# Substitutions in a minibinder against a Hymenobacter STAS/SEC14 domain-containing protein

The site on this Hymenobacter STAS/SEC14 domain-containing protein posed a mixed chemical problem: a binder had to cover hydrophobic side chains along a strand while accommodating backbone polar groups and charged neighbours. Structures and effects on binding were all computed, and none was measured in an experiment.

Target sequence: MCSDELEYIREVPGLKVSYDQTNQWLYADWYGEHTPESSAVACQLMLEVAQERRCAKILNDNSNITHSTARITDVGWQWMRDIYASGVYYFVWVSPTSAMDEQMRENALRSSGRPFVVTFPDLASACSWLLRQVVSKEQVGE

Starting binder sequence: KKTKKELALEDFPKINRGGLYFVMVPVKKGDKKEFKERLNELMGLELTDKEIKKAFEMFKKVDPDDSEDFKKFKKEFKKKFLN

Predicted complex (target, then binder):
Amino acid sequence: MCSDELEYIREVPGLKVSYDQTNQWLYADWYGEHTPESSAVACQLMLEVAQERRCAKILNDNSNITHSTARITDVGWQWMRDIYASGVYYFVWVSPTSAMDEQMRENALRSSGRPFVVTFPDLASACSWLLRQVVSKEQVGE
Amino acid sequence: KKTKKELALEDFPKINRGGLYFVMVPVKKGDKKEFKERLNELMGLELTDKEIKKAFEMFKKVDPDDSEDFKKFKKEFKKKFLN
Repeated sequence: MCSDELEYIREVPGLKVSYDQTNQWLYADWYGEHTPESSAVACQLMLEVAQERRCAKILNDNSNITHSTARITDVGWQWMRDIYASGVYYFVWVSPTSAMDEQMRENALRSSGRPFVVTFPDLASACSWLLRQVVSKEQVGE
Repeated sequence: KKTKKELALEDFPKINRGGLYFVMVPVKKGDKKEFKERLNELMGLELTDKEIKKAFEMFKKVDPDDSEDFKKFKKEFKKKFLN
């Protein structure tokens, strides 16, 4: 990952959001321990940044989470719809385990599959795939 | 450097089950047009209508709740479309 090109935006405990200037996407670095409550605060931060920056791509990195009792819920699919409404077309989720697979299926159905979410077990694979996605000028506000 | 097909060959086996659900939504709805768009986008390839039809039938058969079925499915998909 190009850490030297990251512009710090905002942070709450357990989540740091940066802008990757080279790749022009939001990088969401989840870390440490999470509860349903801390995850809700972090998700709200991501949404606020997405609304402010209007990036078409988010790299959602869960690989630095050490423990989580958070679950995808009905709030999760509403959050995904709000993220999509903010202009996010590609949402890549780095998820080192399949622990949330069933909940992701339900969220995909409830959000009508938007934004387009693809999940990889490692950051390098996620970055490679996200980099190759083409974003139209209309999507980036030109 | 690497072709789009070579990149898909490297990426597709790595996508976990959760990452495929967003391609499966149009399959559950019977929406082949949306499925074509998402699968082509996922693969980074322009699959033919014939390949899309075959892939659609494969995605209909995979059990979304069975991780071992997904592993078998991914291996078969790679063999049919990426070799």

The 83-residue binder met the target's Phe116–Phe120 strand and its surroundings mainly through three helices and the loop between the first two. Each round was built on the best design so far, called the baseline. Substitutions always belonged to the binder, and their contact partners to the target. They came in groups, so no outcome isolated a single one.

## Round 1: p.Val25Pro, p.Arg38Met, p.Glu41Leu, p.Asp65Gln

This set brought a large predicted loss. No reliable pose emerged, leaving the new contacts unknown. It removed side chains that had bonded to the target's Ser112–Gly113 backbone, Tyr90 and Arg105, and proline may have distorted binder helix 2.

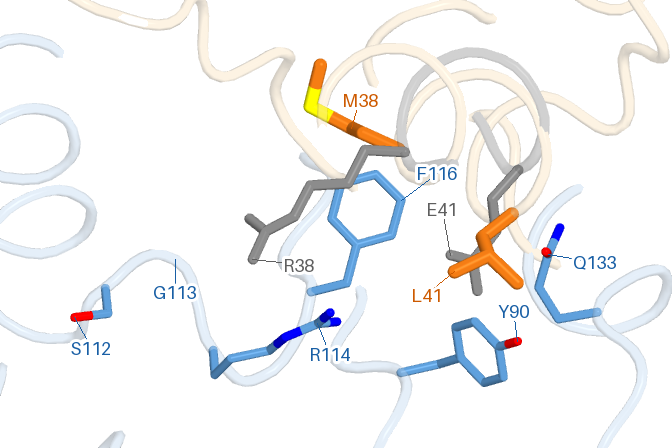
Close-up of p.Glu41Leu and p.Arg38Met laid onto the earlier pose near target Tyr90 and Phe116, with old side chains gray, new ones orange and target residues blue. These views use one predicted model apiece and draw its polar contacts as dashes; the discussion ignores those that don't recur across predictions.

## Round 2: p.Asn16Phe, p.Gly19Ser, p.Phe22Gln

The variant outperformed the start in silico and became the baseline. In the binder's loop, Phe16 traded asparagine's hydrogen bonds for broad packing that included target Phe120 and Pro121. In helix 2, Ser19 packed against Val118 and bonded to Thr119, while Gln22 gave up some packing but bonded to the Val117 backbone. Polar side chains seemed to suit this strand edge.

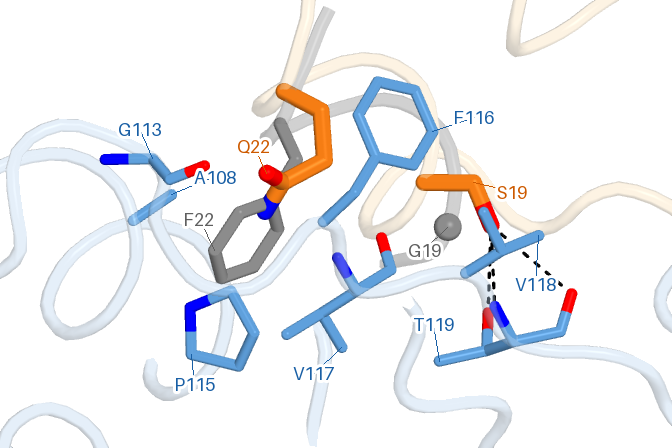
The p.Phe22Gln and p.Gly19Ser substitutions beside target Val117, Val118 and Thr119.

## Round 3: p.Phe16Met, p.Arg17Met

Predicted affinity was much lower. Binder Met16 kept the Thr119–Pro121 contacts but left Thr97 and Ser98, and Met17 held Asp101 only through its backbone. Binder Lys14 also lost its recently formed salt bridge to Asp122, a possible contributor.

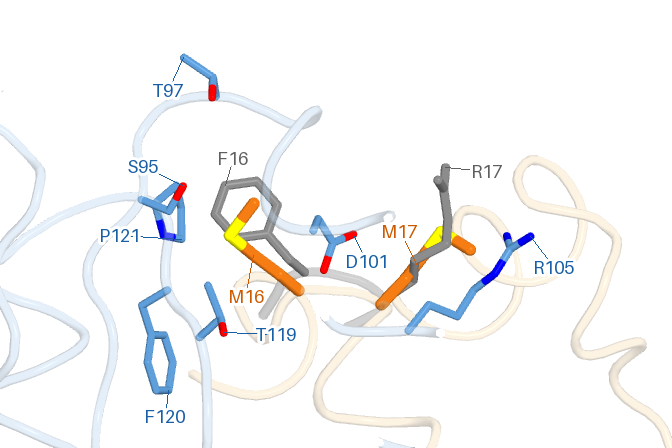
The p.Phe16Met and p.Arg17Met substitutions near target Asp101 and Phe120.

## Round 4: p.Lys14Pro, p.Lys28Arg, p.Arg38Asn

These substitutions were expected to hurt. In binder helix 1, Lys14 had bonded to target Asp122 and Ser125, whereas proline merely grazed Pro121. Asn38 lost arginine's bond to the Ser112 backbone, and Arg28 placed positive charge near target Arg105, probably adding repulsion.

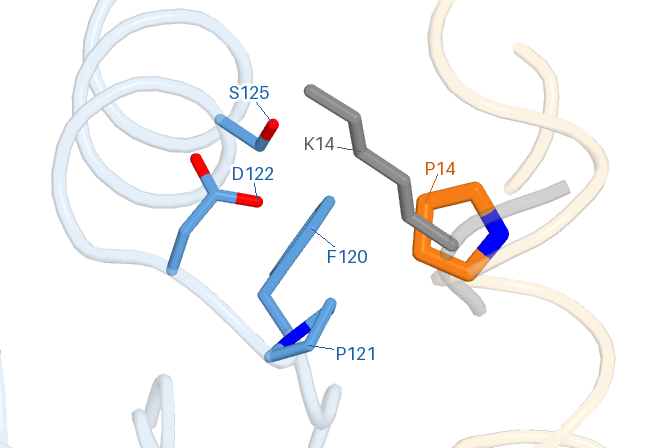
The p.Lys14Pro substitution beside target Pro121, Asp122 and Ser125.

## Round 5: p.Phe16Asn, p.Ser19Ala, p.Val25Glu

The design badly underperformed the baseline in silico. Binder Asn16 bonded to Asp101 but abandoned Phe120 and Pro121. Ala19, lacking a hydroxyl, lost the bonds to Thr119, and Glu25 kept Leu109 but not Ser112. The weakened hold around the strand was the likeliest cause.

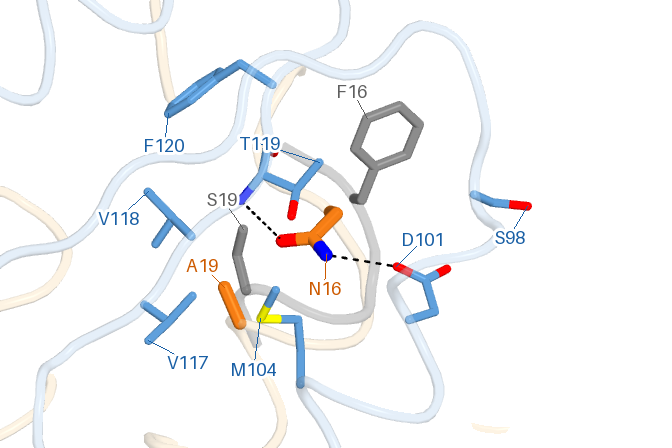
The p.Phe16Asn and p.Ser19Ala substitutions near target Asp101, Val118 and Thr119.

## Round 6: p.Lys14Thr, p.Gln22Phe, p.Arg38Leu, p.Asp65Gln

A large predicted loss followed. Binder Phe22 added packing on Met104 and Ala108 but could not bond to the Val117 backbone. Thr14 and Leu38 lost their predecessors' polar bonds, while Gln65 rested against Arg105. The extra packing apparently did not compensate.

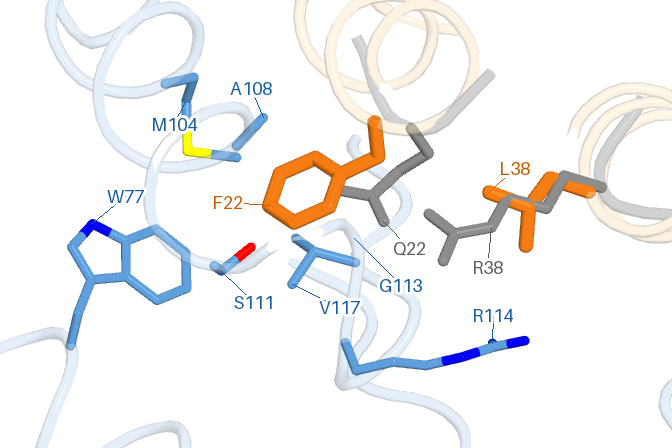
The p.Gln22Phe and p.Arg38Leu substitutions near target Ala108, Arg114 and Val117.

## Round 7: p.Phe16Leu, p.Val25Gln

This pair gave a predicted gain and was carried forward. Binder Leu16 kept the Thr119–Pro121 packing and added a backbone-to-backbone hydrogen bond with Thr119. Gln25 retained valine's Leu109 contact and reached the Ser111 backbone. Met16 had made the same contacts as Leu16 in round 3, so those alone could not explain the gain.

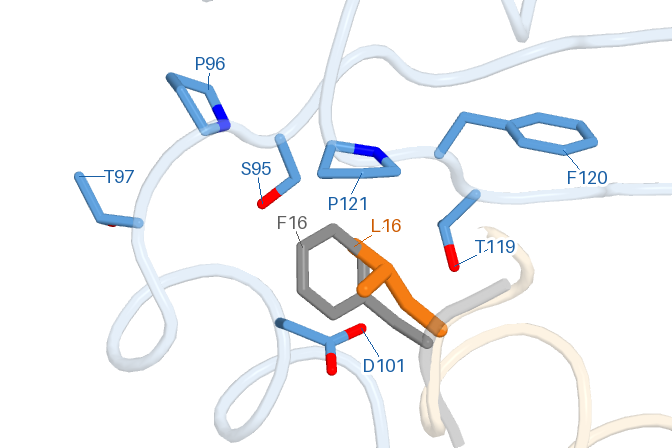
The p.Phe16Leu substitution beside target Thr119, Phe120 and Pro121.

## Round 8: p.Lys14Thr, p.Gln22Met, p.Gln25Arg

Predicted affinity fell sharply. Binder Gln22 had been bonding to both Ser111 and the Val117 backbone, while methionine only packed against Phe116. Thr14 again lost Asp122 and Ser125, and Arg25 kept the Ser111 bond but left Leu109.

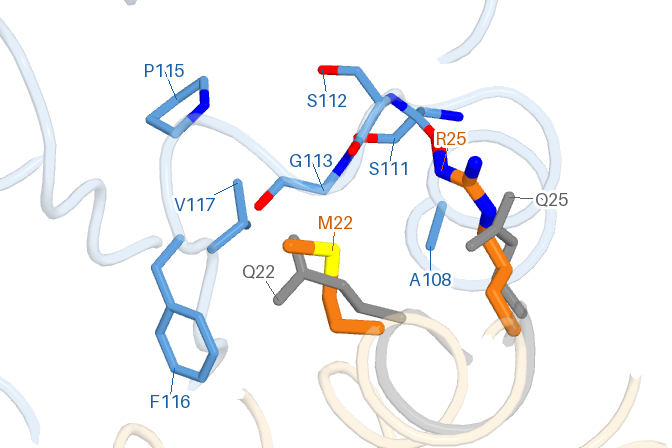
The p.Gln22Met and p.Gln25Arg substitutions near target Ser111, Phe116 and Val117.

## Round 9: p.Gln22Lys, p.Glu41Phe, p.Leu42Gln

The variant underperformed severely in silico, and its placement was too uncertain to assign contacts. Besides replacing binder Gln22, it removed Glu41's bonds to Tyr89 and Tyr90. It also put a polar amide where Leu42, in helix 3, had covered the hydrophobic Phe116 and Val118.

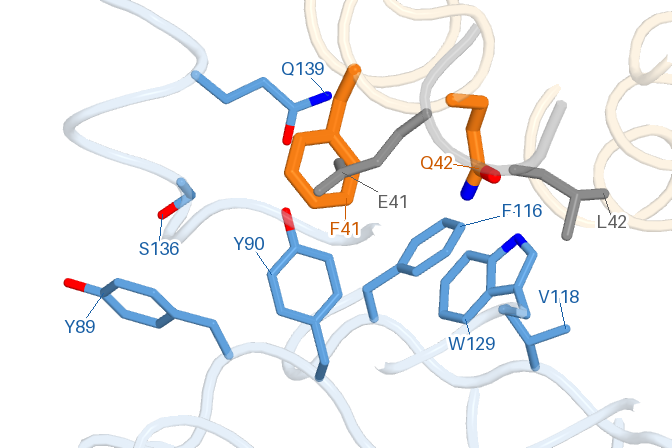
The p.Glu41Phe and p.Leu42Gln substitutions near target Tyr90, Phe116 and Val118.

## Round 10: p.Gln22Leu, p.Glu41Lys

The pair was expected to hurt considerably. Binder Leu22, like methionine, kept only Phe116. Lys41 still lay against Tyr90 and Phe116 but made neither of glutamate's tyrosine hydrogen bonds, and Gln25 lost its bond to Ser111.

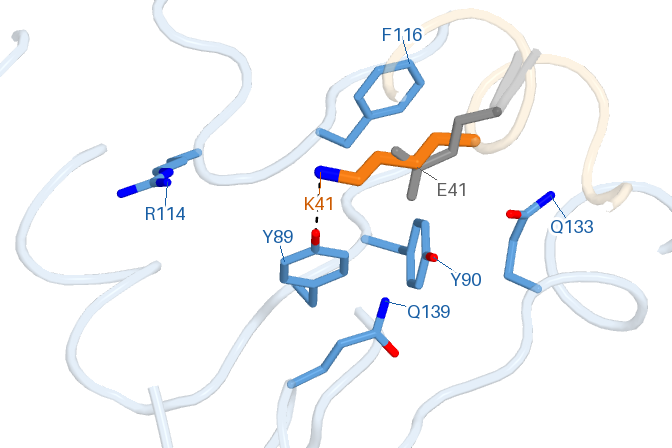
The p.Glu41Lys substitution beside target Tyr89, Tyr90 and Phe116.

## Round 11: p.Pro13Glu, p.Leu16Phe, p.Arg17Lys, p.Glu41Ile

Predicted affinity was higher, and this design became the baseline. Binder Phe16 added Ser95 and Ser98 while keeping the Thr119 backbone bond. Ile41 left the tyrosines to pack on Phe116 and Trp129. Lys17 gave up arginine's salt bridges to Asp101 and Glu102, and position 13 still had no lasting contact. Nonpolar packing may have outweighed the lost polar bonds.

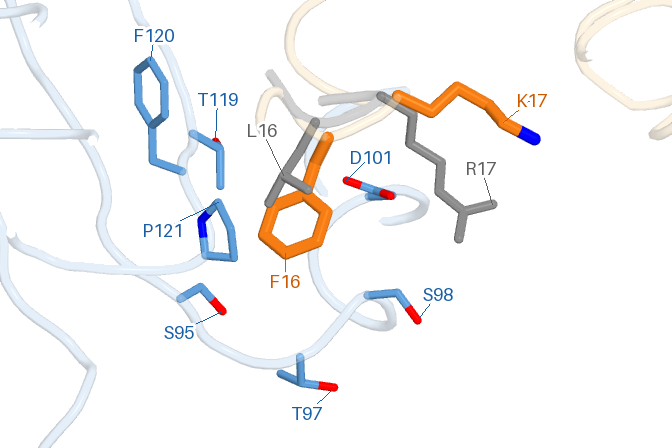
The p.Leu16Phe and p.Arg17Lys substitutions near target Ser95, Asp101 and Phe120.

## Round 12: p.Lys14Ile, p.Ile15Thr, p.Gly18Arg, p.Arg38Thr

The result was a large predicted loss. Binder Arg18, replacing a glycine with little contact, gained backbone bonds and an Asp101 salt bridge, and Thr15 added Val118. However, Ile14 and Thr38 lost their polar bonds, and Phe16 lost its Thr119 backbone bond, perhaps crowded by the arginine.

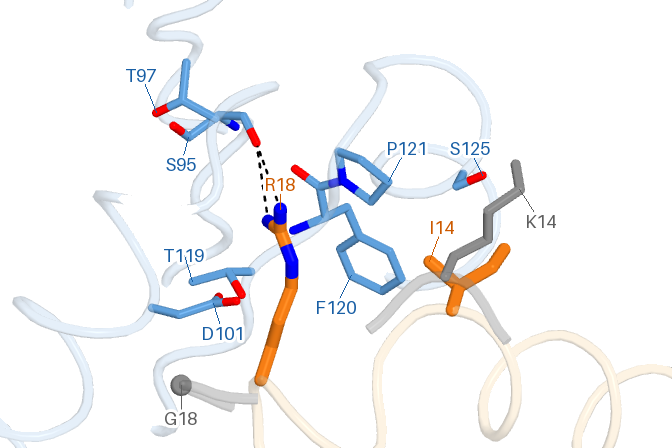
The p.Lys14Ile and p.Gly18Arg substitutions near target Asp101, Phe120 and Ser125.

## Round 13: p.Asp11Tyr, p.Gln22Arg, p.Arg38Phe

This combination was expected to hurt greatly, and it yielded no dependable pose. It removed binder Asp11's salt bridge to Arg132, along with the Gln22 and Arg38 side chains that had both bonded to Ser111.

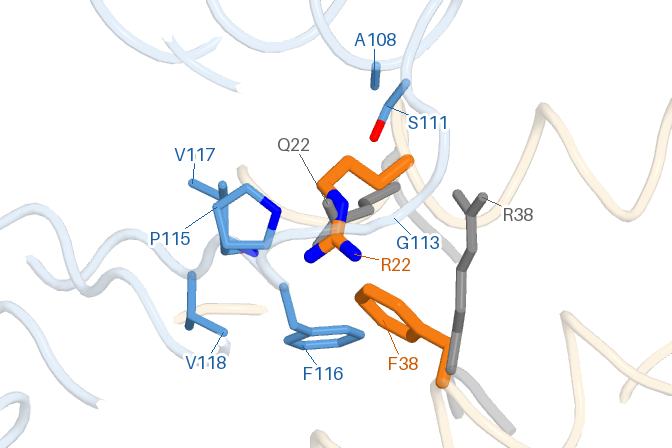
The p.Gln22Arg and p.Arg38Phe substitutions laid onto the earlier pose near target Ser111 and Phe116.

## Round 14: p.Asp11Ile, p.Lys14Glu, p.Gln22Leu, p.Leu42Tyr

Predicted affinity was far lower. Binder Ile11 lost the Arg132 salt bridge, and Glu14 made no lasting contact, possibly repelled by Asp122. Leu22 touched only Ala108. Tyr42 took over the Val117 backbone bond, which did not rescue the design.

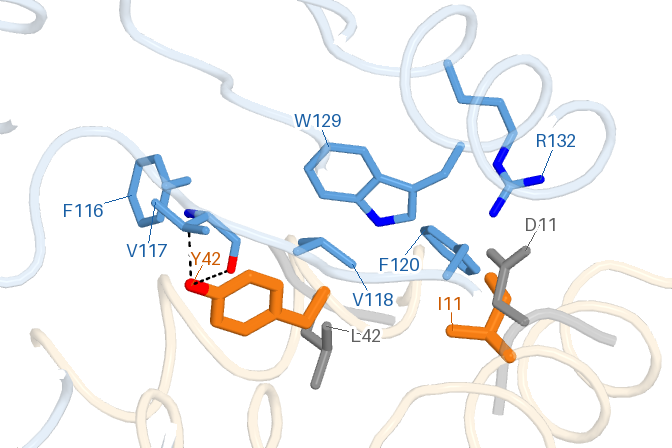
The p.Leu42Tyr and p.Asp11Ile substitutions near target Val117, Trp129 and Arg132.

## Round 15: p.Gln25Glu, p.Lys50Glu

Predicted affinity was essentially unchanged, and the baseline stayed. Binder Glu25 lost Leu109 and Ser111 and only brushed Ala108, while position 50, in helix 4, had no stable contact before or after. Gln25's contacts therefore seemed dispensable in this background.

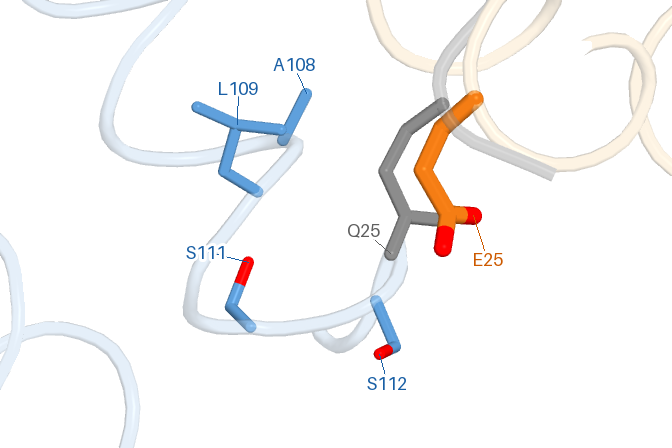
The p.Gln25Glu substitution near target Ala108, Leu109 and Ser111.

## Round 16: p.Lys14Tyr, p.Phe16Trp, p.Gly18Tyr, p.Gln22Asn

The design heavily underperformed in silico. Binder Trp16 kept none of phenylalanine's contacts, Tyr14 scarcely reached Pro121, and Tyr18 lay against Arg105. The shorter Asn22 held Ser111 but not Val117. The added bulk may have pushed the binder off the strand.

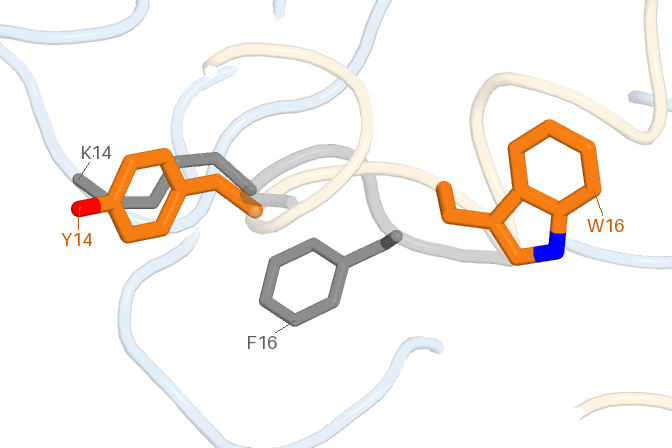
The p.Phe16Trp and p.Lys14Tyr substitutions, with the old binder laid onto the new pose and no target residues drawn.

## Round 17: p.Lys14Gln, p.Leu42Phe, p.Asp65Phe

These substitutions produced a large predicted loss. Binder Gln14 kept Phe120 and Pro121 but lost Asp122 and Ser125, and Phe65, in a loop, forfeited the Arg105 salt bridge. Phe42 reproduced leucine's contacts, suggesting that the cost lay more in the lost charge pairs and in Phe16's separation from Thr119.

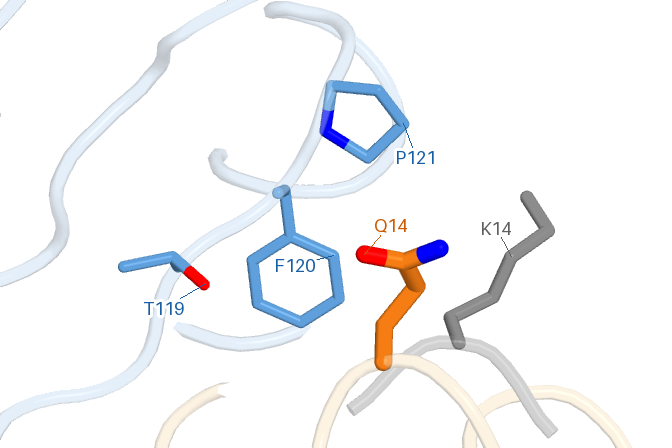
The p.Lys14Gln substitution near target Phe120 and Pro121, with the old binder laid onto the new pose.

## The final design

The round 11 design was the best overall, with a confidently modelled interface and a large predicted gain over the start. It carried p.Pro13Glu, p.Asn16Phe, p.Arg17Lys, p.Gly19Ser, p.Phe22Gln, p.Val25Gln and p.Glu41Ile.

Final binder sequence: KKTKKELALEDFEKIFKGSLYQVMQPVKKGDKKEFKERLNILMGLELTDKEIKKAFEMFKKVDPDDSEDFKKFKKEFKKKFLN

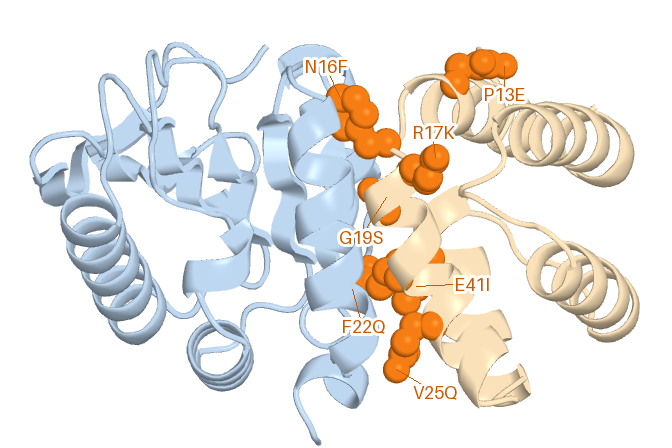
The final complex, with the target pale blue, the binder pale orange and side chains that differ from the start as orange spheres.

## What the target wanted from a binder

The predictions favored hydrophobic cover on the target's strand: binder Phe16 or Leu16 against Phe120 and Pro121, and Ile41 and Leu42 against Phe116. Alongside these, they favored hydrogen-bond donors facing the target's backbone, namely binder Ser19 at Thr119, Gln22 at Val117 and Arg38 at Ser111 and Ser112. Complementary charges completed the site, with binder Lys14 at Asp122, Asp11 at Arg132 and Asp65 at Arg105.

Every variant that replaced binder Lys14, Gln22 or Arg38 was predicted to be worse, although always with other substitutions present. Position 25 appeared more tolerant. The predictions argued against trading those polar anchors for hydrophobic side chains, and against crowding positions 16 and 18 with tryptophan, tyrosine or arginine.